Researcher: The target is a Streptomyces zinc finger DksA/TraR C4-type domain-containing protein: MVKNQIIGDRGTRPSPLSSEDLAVLRDDLREQRLFREDQLRQIAALPARTDEPVPGRADEPVRRRSAAQTEVRVKLAASARMVLADVEAALDRIAEGRYGRCQLCRRAIDRDRLMIVPQARYCARCQQVREAGR

The starting binder is an antibody Fv: VH: QVQLQQSGPRLVRPSQTLSLTCAISGDSVTTSGKLWSWIRQSPSRGLEWLGRTFYYGRWYNDYAVSVKSRITVNPDTSRNQFTLQLNSVTPEDTALYYCAREAQHDRKLYLDYWGQGTLVTVSS VL: QSALTQPASVSGSPGQSITISCTGTSSKAGRLYGVSWYQQHPDKAPKVLLYDVSKRPSGVSSRFSGSKSGNTASLTISGLQAEDQADYHCSSNQGPRGQVFGGGTKLTVL

Folding the sequences together gives this model.
Amino acid sequence: MVKNQIIGDRGTRPSPLSSEDLAVLRDDLREQRLFREDQLRQIAALPARTDEPVPGRADEPVRRRSAAQTEVRVKLAASARMVLADVEAALDRIAEGRYGRCQLCRRAIDRDRLMIVPQARYCARCQQVREAGR
Amino acid sequence: QVQLQQSGPRLVRPSQTLSLTCAISGDSVTTSGKLWSWIRQSPSRGLEWLGRTFYYGRWYNDYAVSVKSRITVNPDTSRNQFTLQLNSVTPEDTALYYCAREAQHDRKLYLDYWGQGTLVTVSS
Amino acid sequence: QSALTQPASVSGSPGQSITISCTGTSSKAGRLYGVSWYQQHPDKAPKVLLYDVSKRPSGVSSRFSGSKSGNTASLTISGLQAEDQADYHCSSNQGPRGQVFGGGTKLTVL
């Protein structure tokens, strides 16, 4: 006995997002877009590293302090850019009437997942498969 | 019986990076549907949620507005732990820091397990 | 600068019922969604008492109950006991922006 794998049929759907659900999710995505744009502006506006000497140690490597601060800024900016791109794409899917389906398996993305990750392109399973290619 | 055990230095100098670690037992940092958060508490600000990391097919992060330009929260799956890094600290970052797990019930999140707390002082 | 307002303190005598309020604002950051309550004894981490307005985790006494009406959530402690003396915090879920906490309420048992 074979379970339904994928949809060939729009009537099979599970997670019909109501118009109210879509309004809430669109609003959350717009807020997240503003948040990520501002986050990236703030990171870009931070001064280049100040190298006022850290009091206390001539023997303490400046490079070690610089590396830690650089690591945080780089990770934060990269994460923010990635999420911003996903958010913008999700807003496009809402505007085009395509929001809420996994872009690989075409099944509805779980409603609980969308409330935590409204920018998601894939269901959790398909996202995991894509990441496992590493 | 989930337990969260915190570690990290208690004194950090201004302008440096504060780093704290939370080790998880009784659960996995990769458990789908669980989110791993940092909260701090000070007399002037009360409890303040800072950010989280979580795995839903890949890793995600969310951060509070107040720290969004200087924070990361990172998982370490090999050690089953997660870390807080906060750049460019000032004395206003002096607080009692907690890690916690967020659980979801009917689309809403709440903090069901908390670490023991680490008082971090930012001072010269 | 909390978007959720709690009274700074409340008090009651053993055996009484007391209620602690948590009031949001009309702003988006002050909207009550998925309200939780945390009990914090001195020098201890907070512990969840209620989630999703009125649900109790296993092990939390039925003396603790919660409700919400409009933009005000309430924690009620019936049959007040000495060990209920603690700080109480409400929180509201803000989706990707995390959690927002009230300023906290110190409960004194007289």

Where do they meet?

Modeller: I'll mark heavy-chain residues H: and light-chain residues L:, numbered sequentially along each chain, and leave target residues unprefixed. The heavy framework lies against target helices around F35 and V72. CDR-H2 and CDR-H3 cover R113, M115, I116 and V117, while CDR-L1 reaches D27 and E31. All structures and shifts in binding here are predictions, not measurements.

Researcher: What happens with H:G57N and H:Y60M together?

Modeller: In CDR-H2, H:G57 grazes R113, A124, Q127, Q128 and E131, while H:Y60 hydrogen-bonds to R113 and rests on V117. The design ranks far lower than the start. It has no reliable pose, so I can't describe new contacts or separate the two changes.

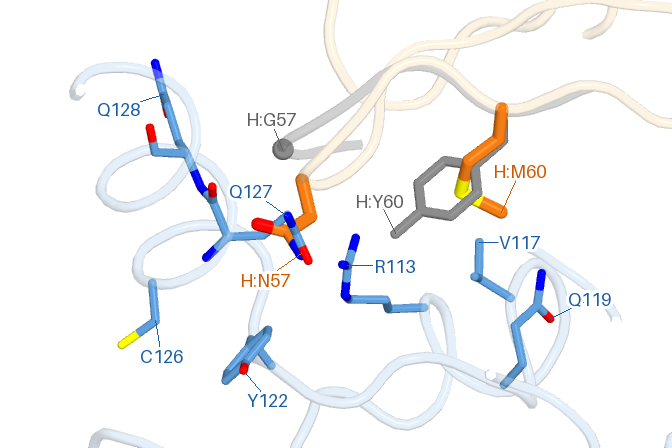
H:G57N and H:Y60M overlaid on the earlier pose near R113, V117 and Q127, with old side chains gray, new ones orange and target residues blue. Only one of the repeated predictions is pictured each time, with dashes for its possible hydrogen bonds; the text counts only contacts that most of the models share.

Researcher: And H:G57H alone, at that lightly touching glycine?

Modeller: Predicted affinity falls sharply, and the pose is uncertain. This isolates position 57. There may be no room for a side chain, or the loop may need a backbone shape that only glycine adopts easily.

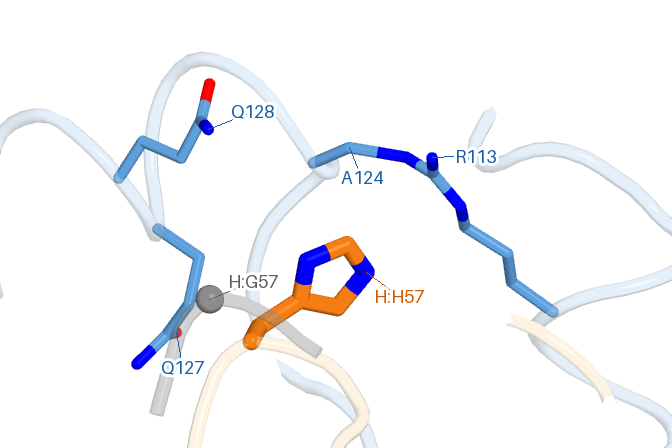
H:G57H with R113, A124, Q127 and Q128.

Researcher: What about H:Y56F with H:G57D?

Modeller: The glycine's neighbor H:Y56 lies against R113 and I116, with a backbone hydrogen bond to R113. The calculation strongly disfavors the pair and gives no dependable pose. Losing glycine could be explanation enough, though the effect of removing the tyrosine hydroxyl isn't isolated.

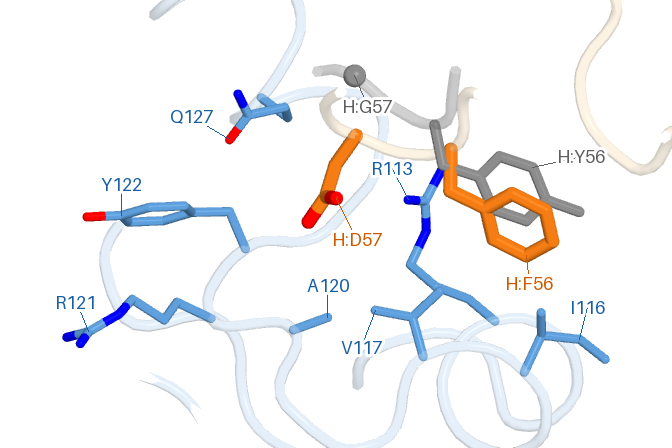
H:Y56F and H:G57D with R113, I116, V117 and Q127.

Researcher: Suppose H:G57D comes with H:S32T instead.

Modeller: H:S32, in CDR-H1, has no consistent target contact. This is a large predicted loss, again without a trustworthy pose. Suspicion falls on the shared glycine replacement, which brings both bulk and charge.

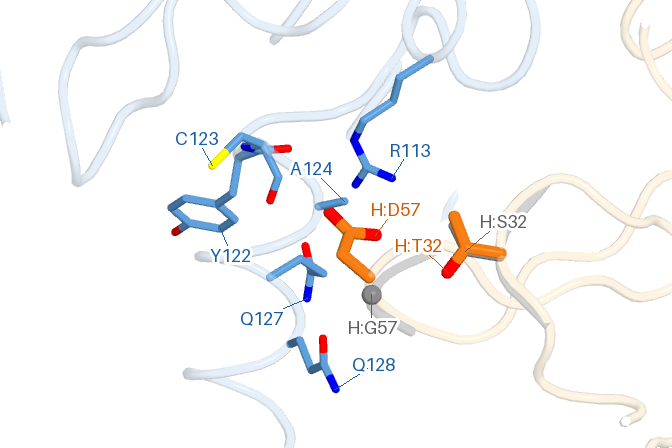
H:G57D and H:S32T overlaid on the earlier pose near R113, A124 and Q127.

Researcher: How do H:R58F and H:Y60E fare?

Modeller: H:R58, in CDR-H2, forms a salt bridge with D86 and leans on Q127 and E131; H:Y60 meets R113 and V117. The design ranks far below the start, which remains the best design so far. No pose is convincing. Phenylalanine cannot form that salt bridge, and glutamate suits a nonpolar valine poorly, so either change could be responsible.

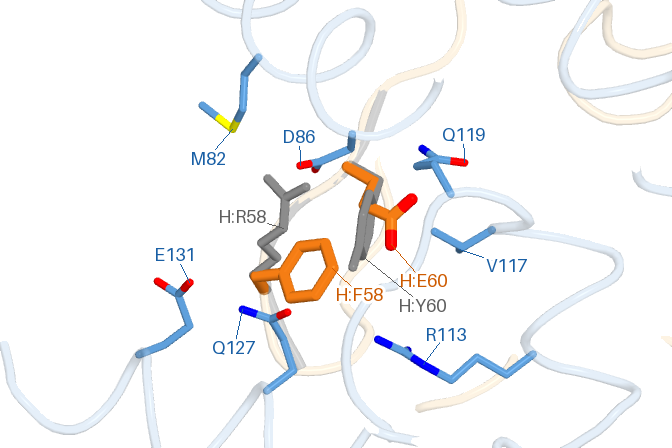
H:R58F and H:Y60E overlaid on the earlier pose near D86, R113, V117 and E131.

Researcher: What does H:R107V do in CDR-H3?

Modeller: H:R107 rests on M115, with its positive charge close to R111. Predicted affinity rises, making this the best design so far. Valine sits against R111, D112 and M115 and makes a backbone hydrogen bond to D112. Elsewhere, L:R97 gains a salt bridge with E31, and L:K28 loses its bridge with D27. The closer fit may help, as may relieving repulsion in a loop that also carries the positive H:K108.

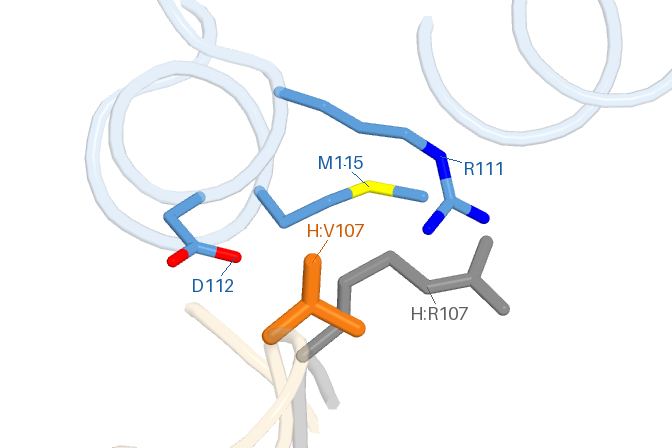
H:R107V with R111, D112 and M115.

Researcher: On that background, what about H:G57D with L:Y33N?

Modeller: The glycine still skims A124, Q127, Q128 and E131, and L:Y33 in CDR-L1 just reaches M115. The combination is predicted to be very harmful, leaving no credible pose. The light-chain change isn't isolated, but the result matches the other glycine replacements. Neither change is kept.

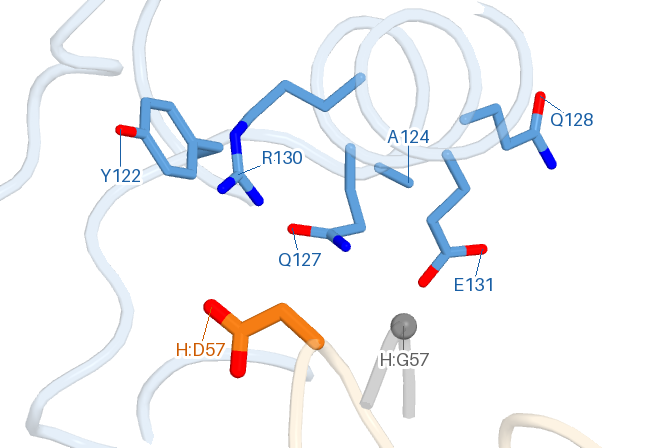
H:G57D with A124, Q127, Q128 and E131.

Researcher: And L:N93S with L:P96F, in CDR-L3?

Modeller: L:N93 has no lasting contact, while L:P96 lies against P118. The pair brings a predicted gain and joins H:R107V in the best design so far. The serine makes no steady contact either, but phenylalanine spreads across D28, E31, Q32 and F35. A ring covering that helix face is the likelier cause, although the changes come together.

The heavy chain adjusts too. H:S32 gains a hydrogen bond to R113 as H:Y56 and H:Y60 lose theirs, H:Y56 picks up V117, and H:Q104 loses its packing against D112.

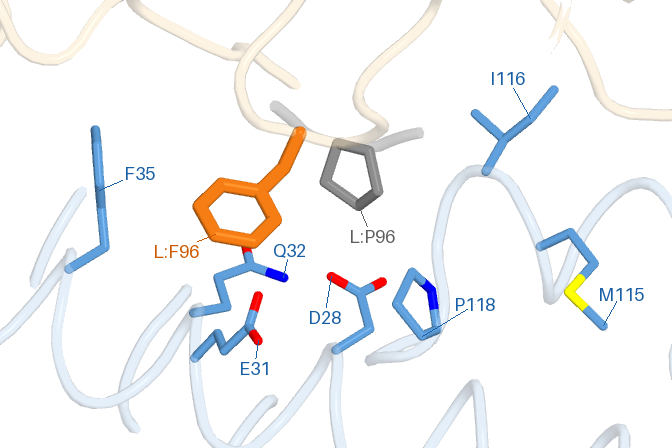
L:P96F with D28, E31, Q32, F35 and P118.

Researcher: What if H:V107R restores the arginine, alongside H:K108Y?

Modeller: Here H:V107 contacts D112 and M115, and H:K108 has no regular partner on the target. This design ranks higher, so both changes carry forward. Arginine rests on M115, tyrosine makes no steady contact, and H:D106 gains a salt bridge with R111. Perhaps arginine is easier to accommodate once the adjacent lysine's charge is gone, or tyrosine reshapes the loop. The contacts don't settle which change matters.

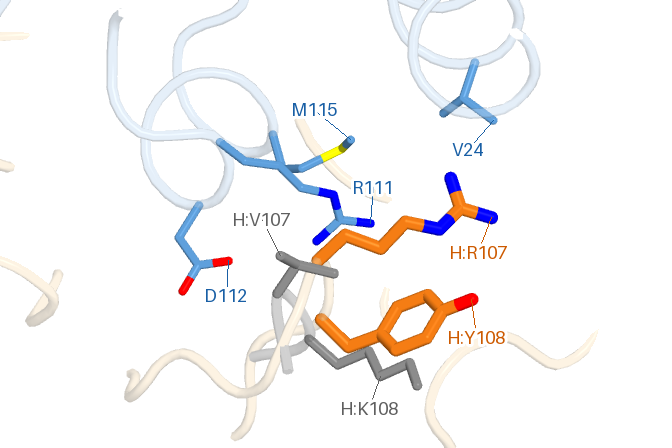
H:V107R and H:K108Y with R111, D112 and M115.

Researcher: How about H:Y55R with H:D106A?

Modeller: H:Y55, in CDR-H2, brushes Q128. H:D106 pairs with R111 but also sits near the negative D112. The ranking is about the same, and the best design so far stands. The new arginine only brushes Q128, and alanine scarcely reaches D112. Removing an attraction and a repulsion together may cancel out.

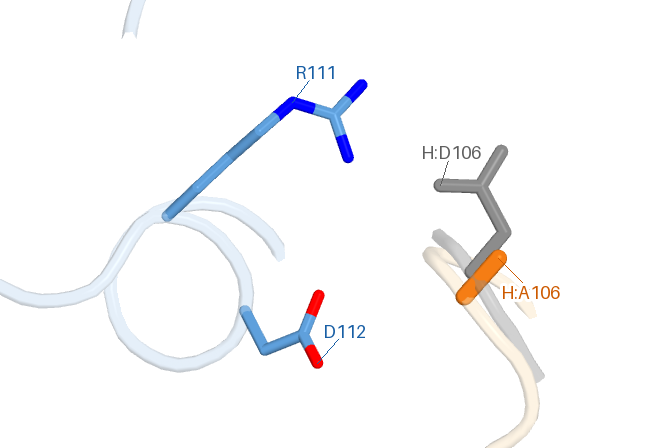
H:D106A with R111 and D112.

Researcher: What comes of H:N61Q and H:R107K?

Modeller: H:N61, in CDR-H2, lightly touches R36 and S79, while H:R107 lies on M115. The pair is predicted to be harmless, with no clear gain, and isn't kept. The longer glutamine hydrogen-bonds to S79, while lysine retains M115 but puts its charge near R111. These effects may offset each other, or both may be small.

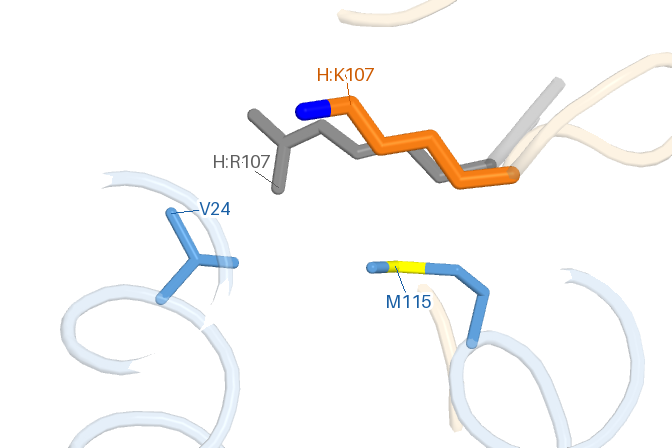
H:R107K with V24 and M115.

Researcher: And H:L35A with H:Y56F?

Modeller: H:L35, in CDR-H1, has a glancing contact with I116, and H:Y56 now lies against R113 and V117. Predicted affinity holds about level, so neither change carries forward. Alanine has no steady contact, while phenylalanine keeps both of tyrosine's partners. The hydroxyl seems dispensable, which points to H:G57D as the trouble in its earlier pairing with H:Y56F.

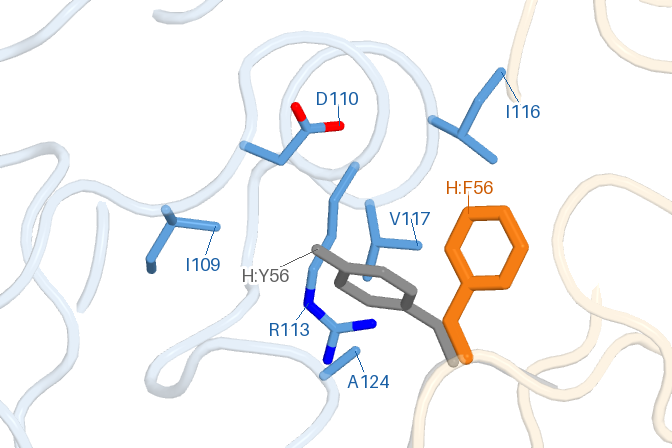
H:Y56F with R113, I116 and V117.

Researcher: What about H:D106I together with H:R107S?

Modeller: The aspartate bridges to R111 near D112, and the arginine contacts M115. The calculation has no real preference, leaving the best design so far in place. Isoleucine only skims R111 and D112, serine still meets M115, and H:Y56 loses V117. In this background, the M115 contact apparently needs neither a long side chain nor a charge.

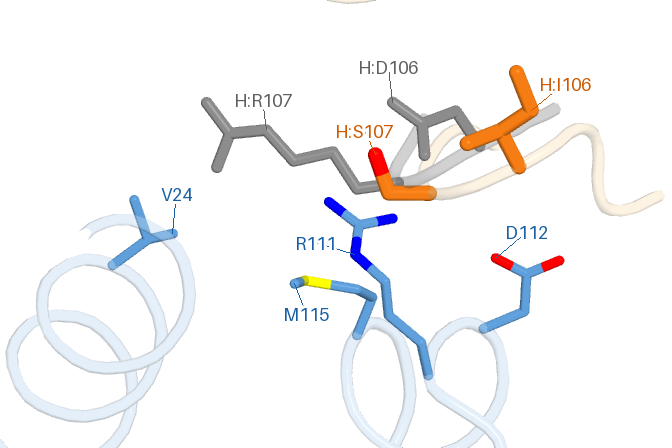
H:D106I and H:R107S with R111, D112 and M115.

Researcher: How do H:Y56I and L:F96H compare?

Modeller: H:Y56 contacts R113 and V117, while L:F96 covers D28, E31, Q32 and F35. The design ranks about level and isn't adopted. Isoleucine lies against R113 and A124, with a backbone hydrogen bond to R113, and histidine keeps Q32 and F35. H:Y60 regains its hydrogen bond to R113, while H:R58 loses its D86 salt bridge and L:K28 its packing against E31. Gains and losses may balance, and a smaller ring may suffice at L:96.

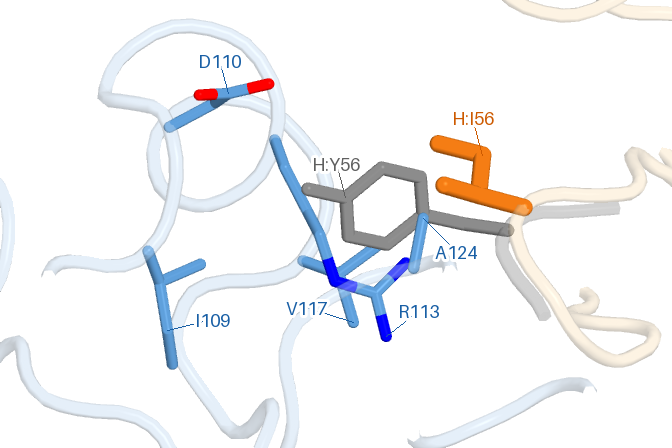
H:Y56I with R113, V117 and A124.

Researcher: Which design ranks highest overall?

Modeller: The one carrying H:K108Y, L:N93S and L:P96F, with H:107 back at arginine. It ranks far above the start, and its interface is confidently predicted. Its sequence is: VH: QVQLQQSGPRLVRPSQTLSLTCAISGDSVTTSGKLWSWIRQSPSRGLEWLGRTFYYGRWYNDYAVSVKSRITVNPDTSRNQFTLQLNSVTPEDTALYYCAREAQHDRYLYLDYWGQGTLVTVSS VL: QSALTQPASVSGSPGQSITISCTGTSSKAGRLYGVSWYQQHPDKAPKVLLYDVSKRPSGVSSRFSGSKSGNTASLTISGLQAEDQADYHCSSSQGFRGQVFGGGTKLTVL

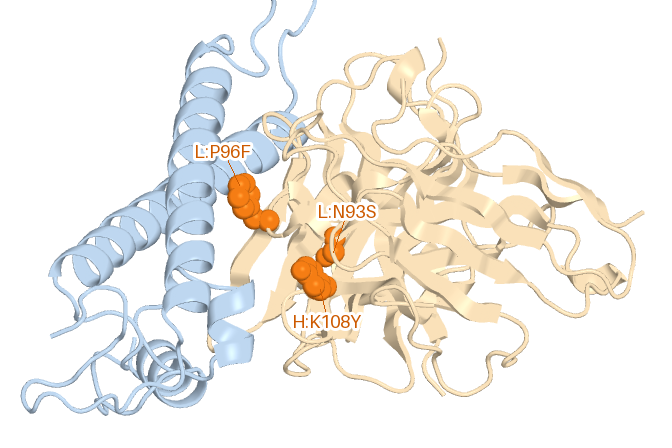
The whole final complex, target pale blue and binder pale orange, with side chains that differ from the start as orange spheres.

Researcher: So what does this target want from a binder?

Modeller: The predictions favor covering I116 and V117 with aromatic or other nonpolar side chains, here H:F54, H:Y56, H:Y60 and H:L109. They favor a ring at L:96 against Q32 and F35, and tyrosine at H:108 beside H:R107, though each arrives with another change. In the best design, positive H:R58 pairs with D86 and E131, and L:K28 with E31.

The framework supplies salt bridges from H:D62 to R36 and H:K68 to D38, plus packing around F35, V72 and L76, but no design tests these. H:56, H:106 and H:107 accept varied side chains.

The calculation argues against replacing H:R58 and H:Y60 together, and possibly against adjacent positive residues at H:107 and H:108. Above all, it favors keeping glycine at H:57: despite its faint contacts, every design that replaces it suffers a large predicted loss.